# Designing a minibinder for an Actinoplanes STAS domain protein

The target is a STAS domain-containing protein from Actinoplanes: MVVERTPESCLRVQVTRTGPALVCIAVAGELDLDTAGVLAGRVRDALGLIQPDTMLLDLEKLEFIDVAGVRTLYELHAAAAAVDCTLVIRHAPRTTRWILSVLGLDELFALADRRQRHPEPGS

The starting design is a 69-residue minibinder: METIREVIERNRDRLGPRHLAFFEELARKPGPRPPLSLEERLELAEILLQGNDGEREAAAEIMEAYRNQ

Structure prediction before any mutation:
Amino acid sequence: MVVERTPESCLRVQVTRTGPALVCIAVAGELDLDTAGVLAGRVRDALGLIQPDTMLLDLEKLEFIDVAGVRTLYELHAAAAAVDCTLVIRHAPRTTRWILSVLGLDELFALADRRQRHPEPGS
Amino acid sequence: METIREVIERNRDRLGPRHLAFFEELARKPGPRPPLSLEERLELAEILLQGNDGEREAAAEIMEAYRNQ
């Protein structure tokens, strides 16, 4: 028996343009094999349509992540870098931050400026 | 200061053969920086996300040593 949930999926992604070159992507729920495509699609759309210099991936409400989710974060960071966009993770729960730190993903741990632009090499 | 090989050895009983082989291969890498490939990072992620408490603790200790060398 499947317990039907009212929300459309286990992952919610909200994209907010906070400046002409700055996008915030808030992620809530579960990032796994079944939901990674939702995040990847939203991120790639924003990269193509908005072409931001910085993309802030807010993981405050992330409740679960598996290996497929980690792979997706990795791939999206690389995809952003390929078009000169810095993907920054902020507000990751402590366990998620610990895992990313053990994995050596230090770029993904950069804290977003509260109201100021993230400094970039050469800018 | 403990070498990565020494940390692996004292954690040997916490690790299955595949995970042990993974960390032993990392121990063969030269320094000064420990650049993990995507595949290595995902295998480490599997250990951290899906392993039991002993495997997670072993992985964290080994990776701390790896980074400090």

The site on the target is largely hydrophobic. Helices supply V67, V70, R71, Y74, E75, W98, I99, V102, L103 and L105, while loops supply F64, I65, D66 and G104. The starting binder lays helix 3 across this surface, and helix 4 reaches the area around the target's W98 and V102.

All structures here are predictions, and every binding outcome is computed from their interfaces rather than measured. Each design is made from, and compared with, the best design so far.

## L49->V + Q50->Y

In helix 3, the binder's L49 rests against the target's I65, D66, V67 and I99, while Q50 grazes V67. With L49->V + Q50->Y, predicted affinity rises, and this becomes the best design so far.

V49 contacts the target's F64 and D66, and Y50 lightly brushes D66 and V67. A shorter side chain may fit better beside this loop, but the two substitutions cannot be credited separately.

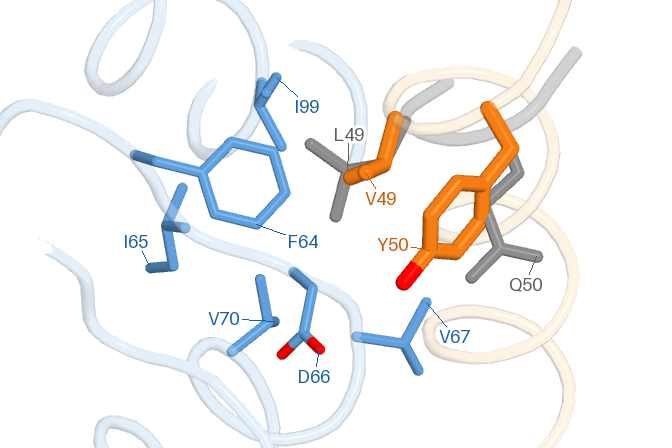
L49->V + Q50->Y near the target's F64, D66 and V67, with old side chains in gray, new ones in orange and target residues in blue. Each close-up shows one of several predicted models, with close polar atoms joined by dashes; the description keeps to bonds found in a majority of the models.

## R56->Y

The binder's R56, in helix 4, lies against the target's W98. In silico, R56->Y should lower affinity sharply.

The variant has no reliably predicted placement on the target. Arginine can lay its flexible chain and positive tip along a tryptophan ring, an arrangement that the stiffer, neutral tyrosine may not reproduce.

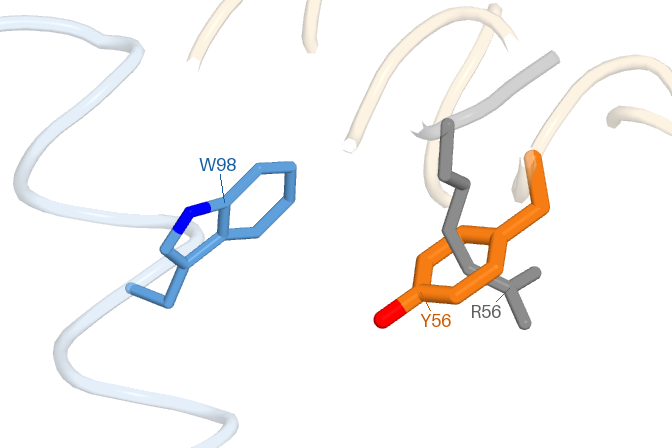
R56->Y beside the target's W98.

## E39->R

The binder's E39, early in helix 3, makes no persistent contact with the target. With E39->R, computed affinity falls.

R39 finds no lasting partner either, so direct contacts do not explain the loss. Repulsion from the target's nearby R71 is one possibility, since charges act at a distance.

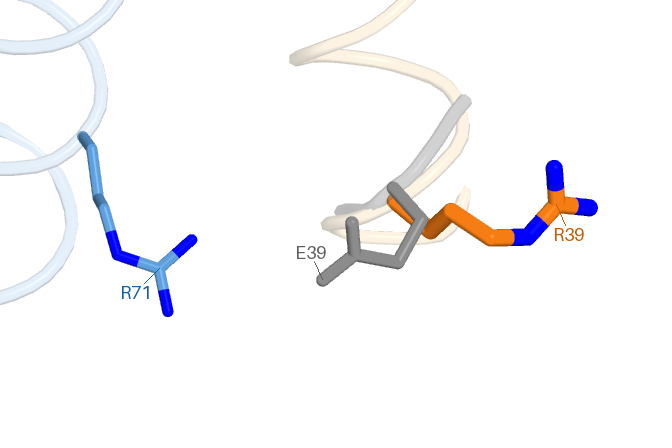
E39->R near the target's R71.

## L42->E + V49->N

On helix 3, L42 touches the target's V67 and R71, and V49 touches F64 and D66. For L42->E + V49->N, the prediction is much weaker binding.

No dependable complex emerges. Both substitutions put polar groups where hydrocarbon met the target, and shielding such groups from water is costly without suitable partners. Either could be responsible.

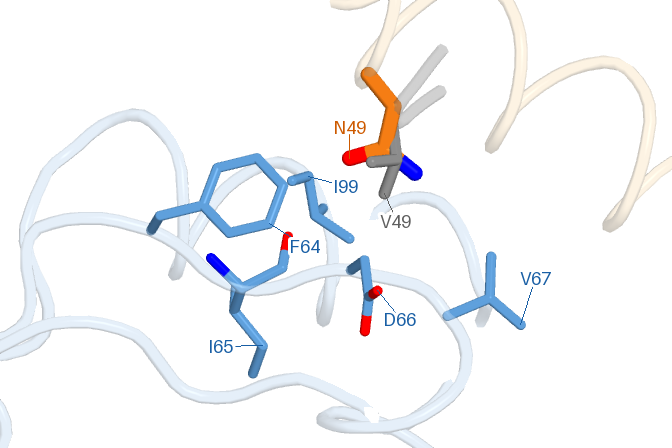
V49->N near the target's F64, D66 and V67.

## E39->D

E39->D shortens the binder's acidic side chain, which has no regular partner on the target. In silico, this should leave affinity about the same, and E39 is retained.

D39 also stays clear of the target. Alongside the arginine result, this suggests that charge matters more here than length.

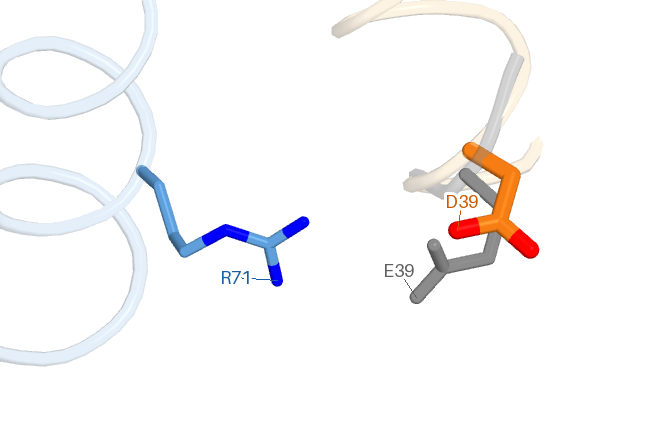
E39->D near the target's R71.

## L48->M + V49->T

The binder's L48 nestles among the target's W98, I99, V102 and L103, and V49 meets F64 and D66. With L48->M + V49->T, modelled affinity drops steeply.

The binder's position becomes uncertain. Both changes look mild, but methionine trades leucine's branched shape for a flexible chain, and threonine replaces one of valine's methyl groups with a hydroxyl. The fit may be too exacting for one or both.

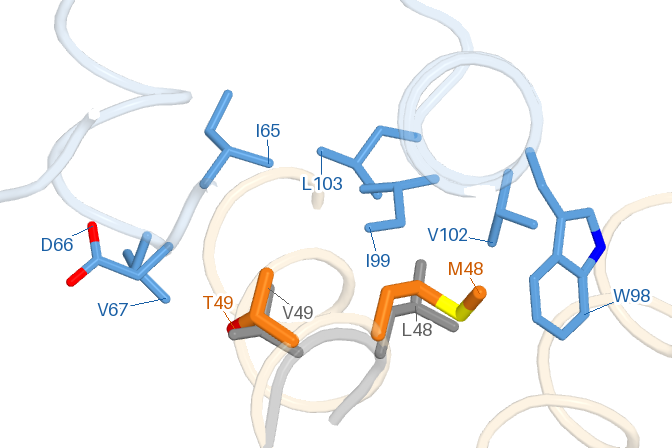
L48->M + V49->T near the target's D66, W98, I99, V102 and L103.

## L42->R

L42->R changes the binder leucine that lies against the target's V67 and R71. Binding is predicted to be far weaker.

No convincing binding arrangement is found, and here a single substitution is responsible. Arginine would bring positive charge close to the target's R71, but the earlier design carrying glutamate also fared badly, so the simplest inference is that this position needs a nonpolar side chain.

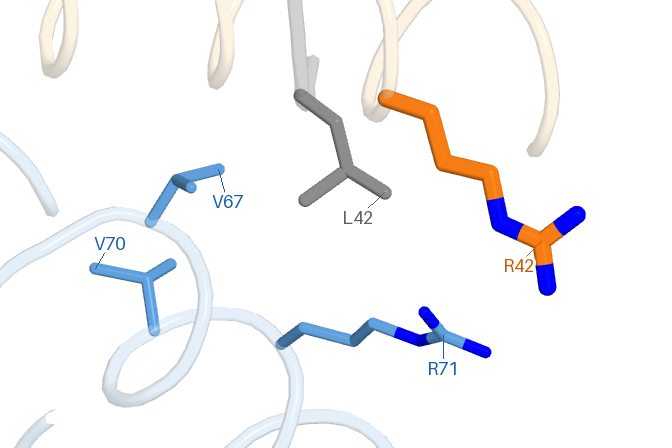
L42->R near the target's V67, V70 and R71.

## L36->D + L48->A

The binder's L36, in the loop before helix 3, only skims the target's L103, whereas L48 sits among W98, I99, V102 and L103. In silico, L36->D + L48->A should greatly reduce affinity.

The variant cannot be placed with confidence. Alanine would leave much of leucine's space empty, although the new charge at position 36 could also contribute.

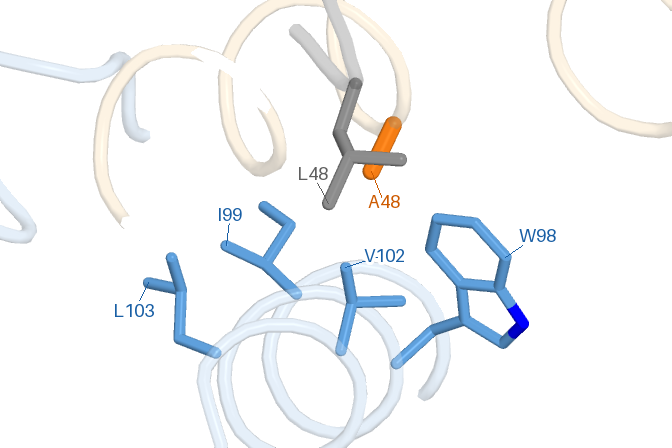
L48->A among the target's W98, I99, V102 and L103.

## Y50->E + R67->K

The binder's Y50 lightly touches the target's D66 and V67. Near the end of helix 4, the binder's R67 donates a hydrogen bond to the backbone of the target's V102. With Y50->E + R67->K, expected affinity falls a long way.

There is no trustworthy complex to inspect. Glutamate might be repelled by the target's D66, and lysine might not reproduce arginine's contact, but their effects cannot be separated.

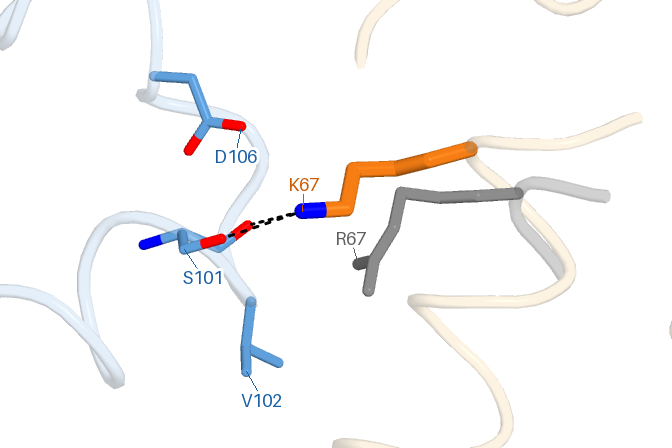
R67->K near the target's S101, V102 and D106.

## L48->K + M63->F

The binder's L48 fills the space by the target's W98, I99, V102 and L103, and M63, in helix 4, touches V102. The prediction for L48->K + M63->F is a large loss of binding.

The model offers no secure placement. Lysine would bury a charge in hydrophobic surroundings, a likely penalty, and phenylalanine may add crowding.

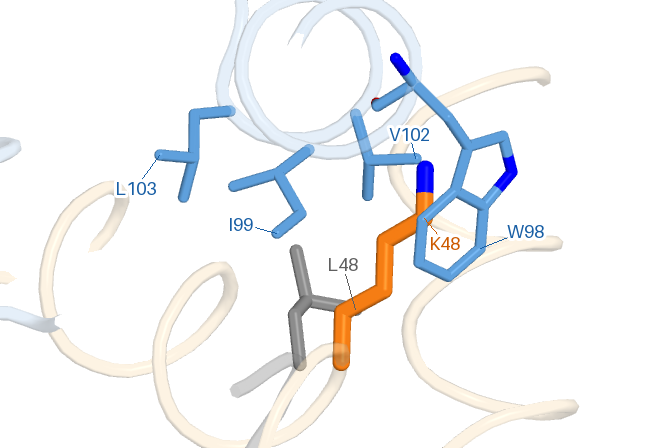
L48->K near the target's W98, I99, V102 and L103, with the variant laid onto the earlier design's pose.

## R56->E

R56->E reverses the charge of the binder residue resting on the target's W98. In silico, affinity should be much lower.

The binding arrangement is left unresolved. Neither tyrosine nor glutamate stands in for arginine, which is consistent with a favorable attraction between a positive charge and the tryptophan ring. R56 could also be stabilizing the binder's own fold.

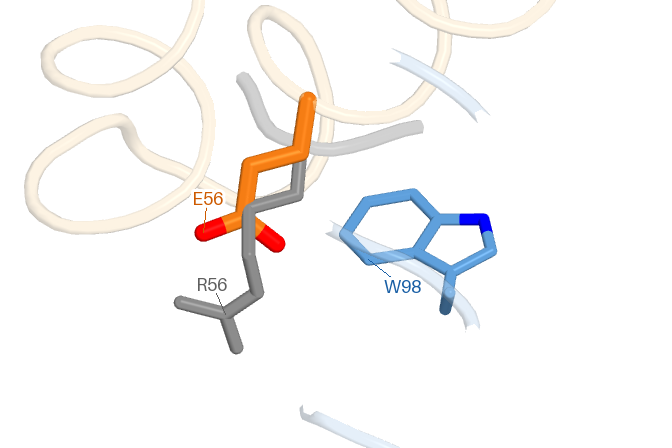
R56->E beside the target's W98.

## N11->H + R67->F

The binder's N11, in helix 1, has no sustained target contact, while its R67 hydrogen-bonds to the backbone of the target's V102. With N11->H + R67->F, predicted affinity rises substantially, giving a new best design so far.

H11 remains off the interface. F67 gives up the hydrogen bond and lies against the target's L103 and G104, where glycine's lack of a side chain may let a flat ring approach closely. The binder's E39 also gains a salt bridge with the target's R71. F67 is the more obvious explanation, but neither substitution is tested alone.

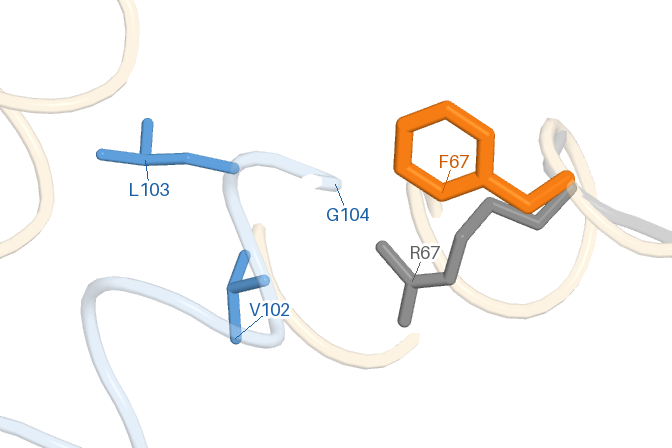
R67->F near the target's V102, L103 and G104, with the old binder laid onto the new pose.

## A45->Y + D53->Q

The binder's A45, midway along helix 3, faces the target's V67 and L103. D53, in helix 4, has no consistent target contact. For A45->Y + D53->Q, computed binding weakens severely.

No credible complex is predicted. Tyrosine probably needs more room than exists where the helix runs so close to the target, though an effect of Q53 cannot be excluded.

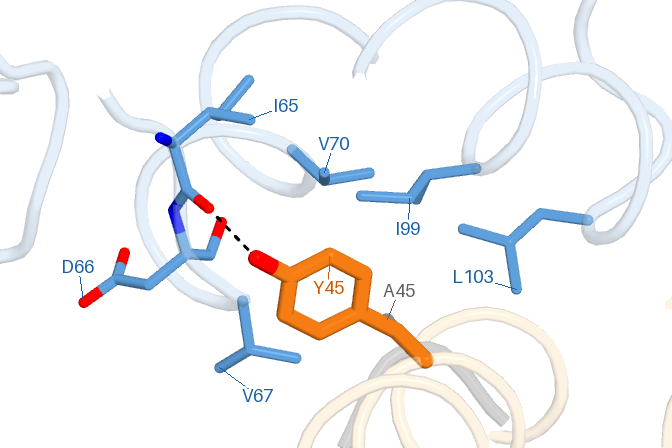
A45->Y near the target's V67, V70, I99 and L103.

## Y50->K

In the best design so far, the binder's Y50 leans on the target's V67. In silico, Y50->K should cut affinity considerably.

K50 holds no stable contact, despite the target's acidic D66 nearby, and the binder's R41 loses a hydrogen bond to the backbone of the target's G104. Designs with either charge at position 50 have now lost ground, suggesting that a neutral ring suits this edge better.

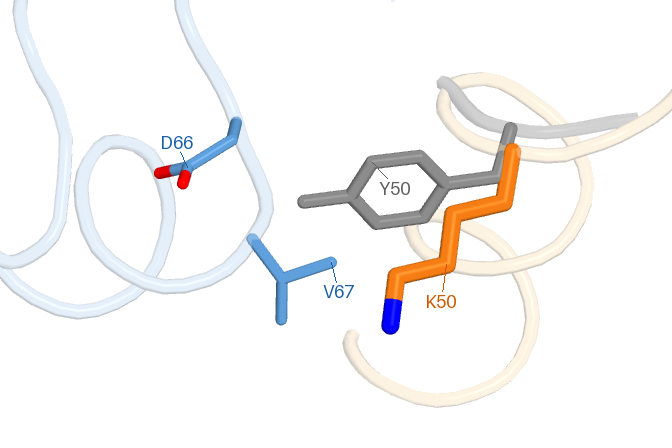
Y50->K near the target's D66 and V67.

## E46->T

The binder's E46, in helix 3, also lies against the target's V67. With E46->T, modelled affinity falls markedly.

T46 only grazes that valine. Glutamate's methylene groups can cover a hydrophobic neighbor while its charge stays in water. Threonine is shorter and less favorable in a helix, and either property may contribute to the loss.

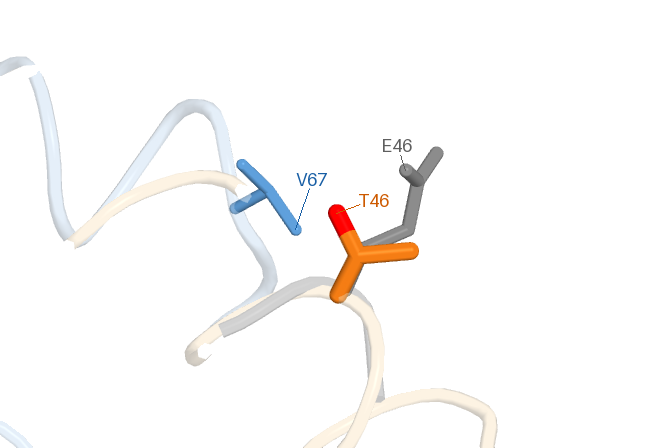
E46->T beside the target's V67.

## L44->I

The binder's L44, in helix 3, contacts the target's V102 and L103. L44->I is predicted to improve binding, and this becomes the best design so far.

I44 keeps the contact with L103 but not V102, while the binder's L42 now reaches the target's V70. Moving the side chain's branch closer to the backbone may let the helix settle differently, with the benefit appearing at another residue.

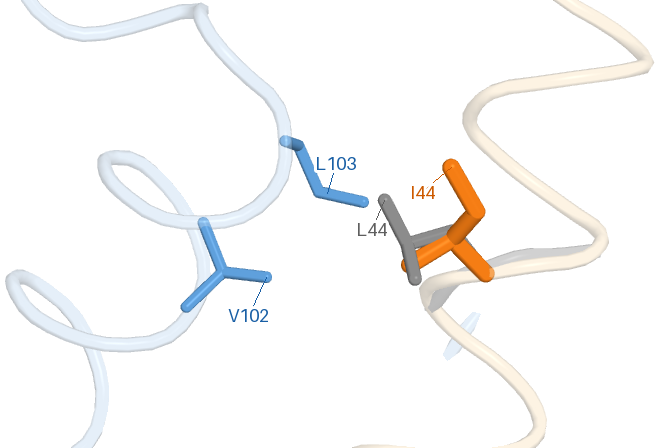
L44->I near the target's V102 and L103.

## E61->K

The binder's E61, in helix 4, does not regularly touch the target. In silico, E61->K should make little difference to affinity, and E61 is kept.

K61 likewise makes no lasting contact. The position probably faces solvent, where either charge is acceptable.

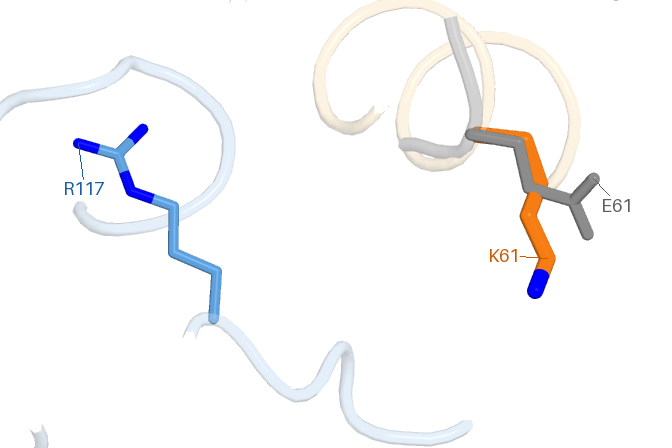
E61->K shown with the target's R117.

## R41->H

The binder's R41, in helix 3, hydrogen-bonds to the backbone of the target's L103 and G104 and rests against L105. With R41->H, predicted affinity falls.

H41 keeps the bond to L103 and touches L103 and L105, but the bond to G104 disappears, as does the contact between the binder's L42 and the target's V70. Histidine probably lacks the reach and spread of donor groups that let arginine engage this stretch of backbone.

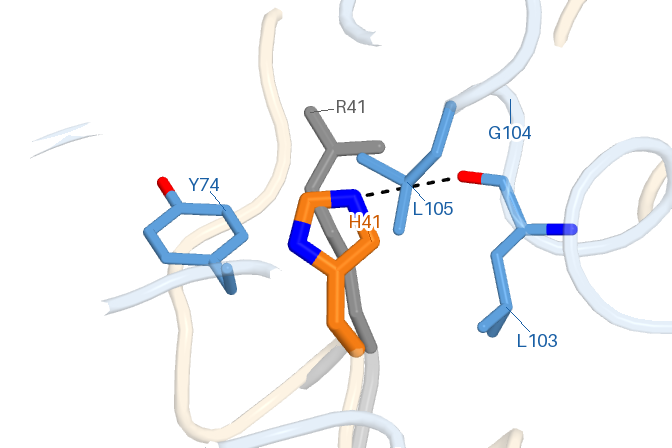
R41->H near the target's Y74, L103, G104 and L105.

## The final design

The best design overall carries N11->H + L44->I + L49->V + Q50->Y + R67->F: METIREVIERHRDRLGPRHLAFFEELARKPGPRPPLSLEERLEIAEILVYGNDGEREAAAEIMEAYFNQ

Its interface is modelled with confidence, and it is predicted to bind far better than the starting design.

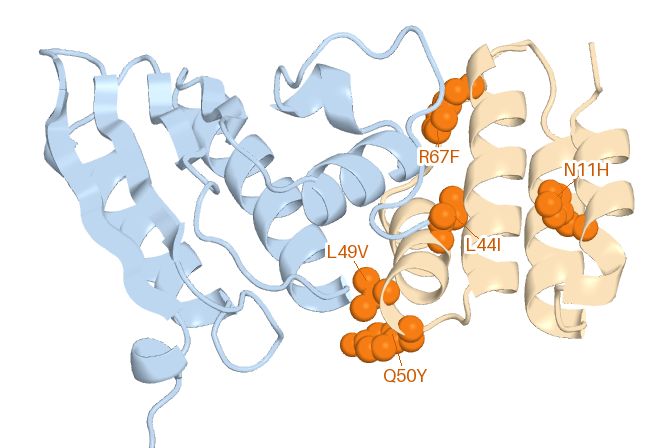
The final complex, with the target in pale blue, the binder in pale orange and side chains that differ from the start as orange spheres.

## What this target wants from a binder

The predictions favor a closely fitted, largely nonpolar face on helix 3. The binder's L42 covers the target's V67, V70 and R71, I44 and the small A45 meet L103, and L48 sits among W98, I99, V102 and L103. L38 against the target's Y74 and V49 against D66 extend this face. The case for A45, L48 and V49 rests on paired substitutions and is less direct.

Around this core, the models favor arginine at binder position 41 for the target's L103 and G104 backbone, and an acidic residue at 39 near R71. They also prefer E46 to threonine and Y50 to lysine, although neither shows a firm contact in the final complex. On helix 4, they favor R56 against the target's W98 and probably an aromatic ring at 67 over L103 and G104, with A60 and M63 covering V102.

The predictions argue against charged or polar groups at binder positions 42, 48 and 49, resizing or reshaping L48, bulk at 45, positive charge at 39, either charge at 50, and giving up R41 or R56. Position 61, away from the interface, appears to accept either charge.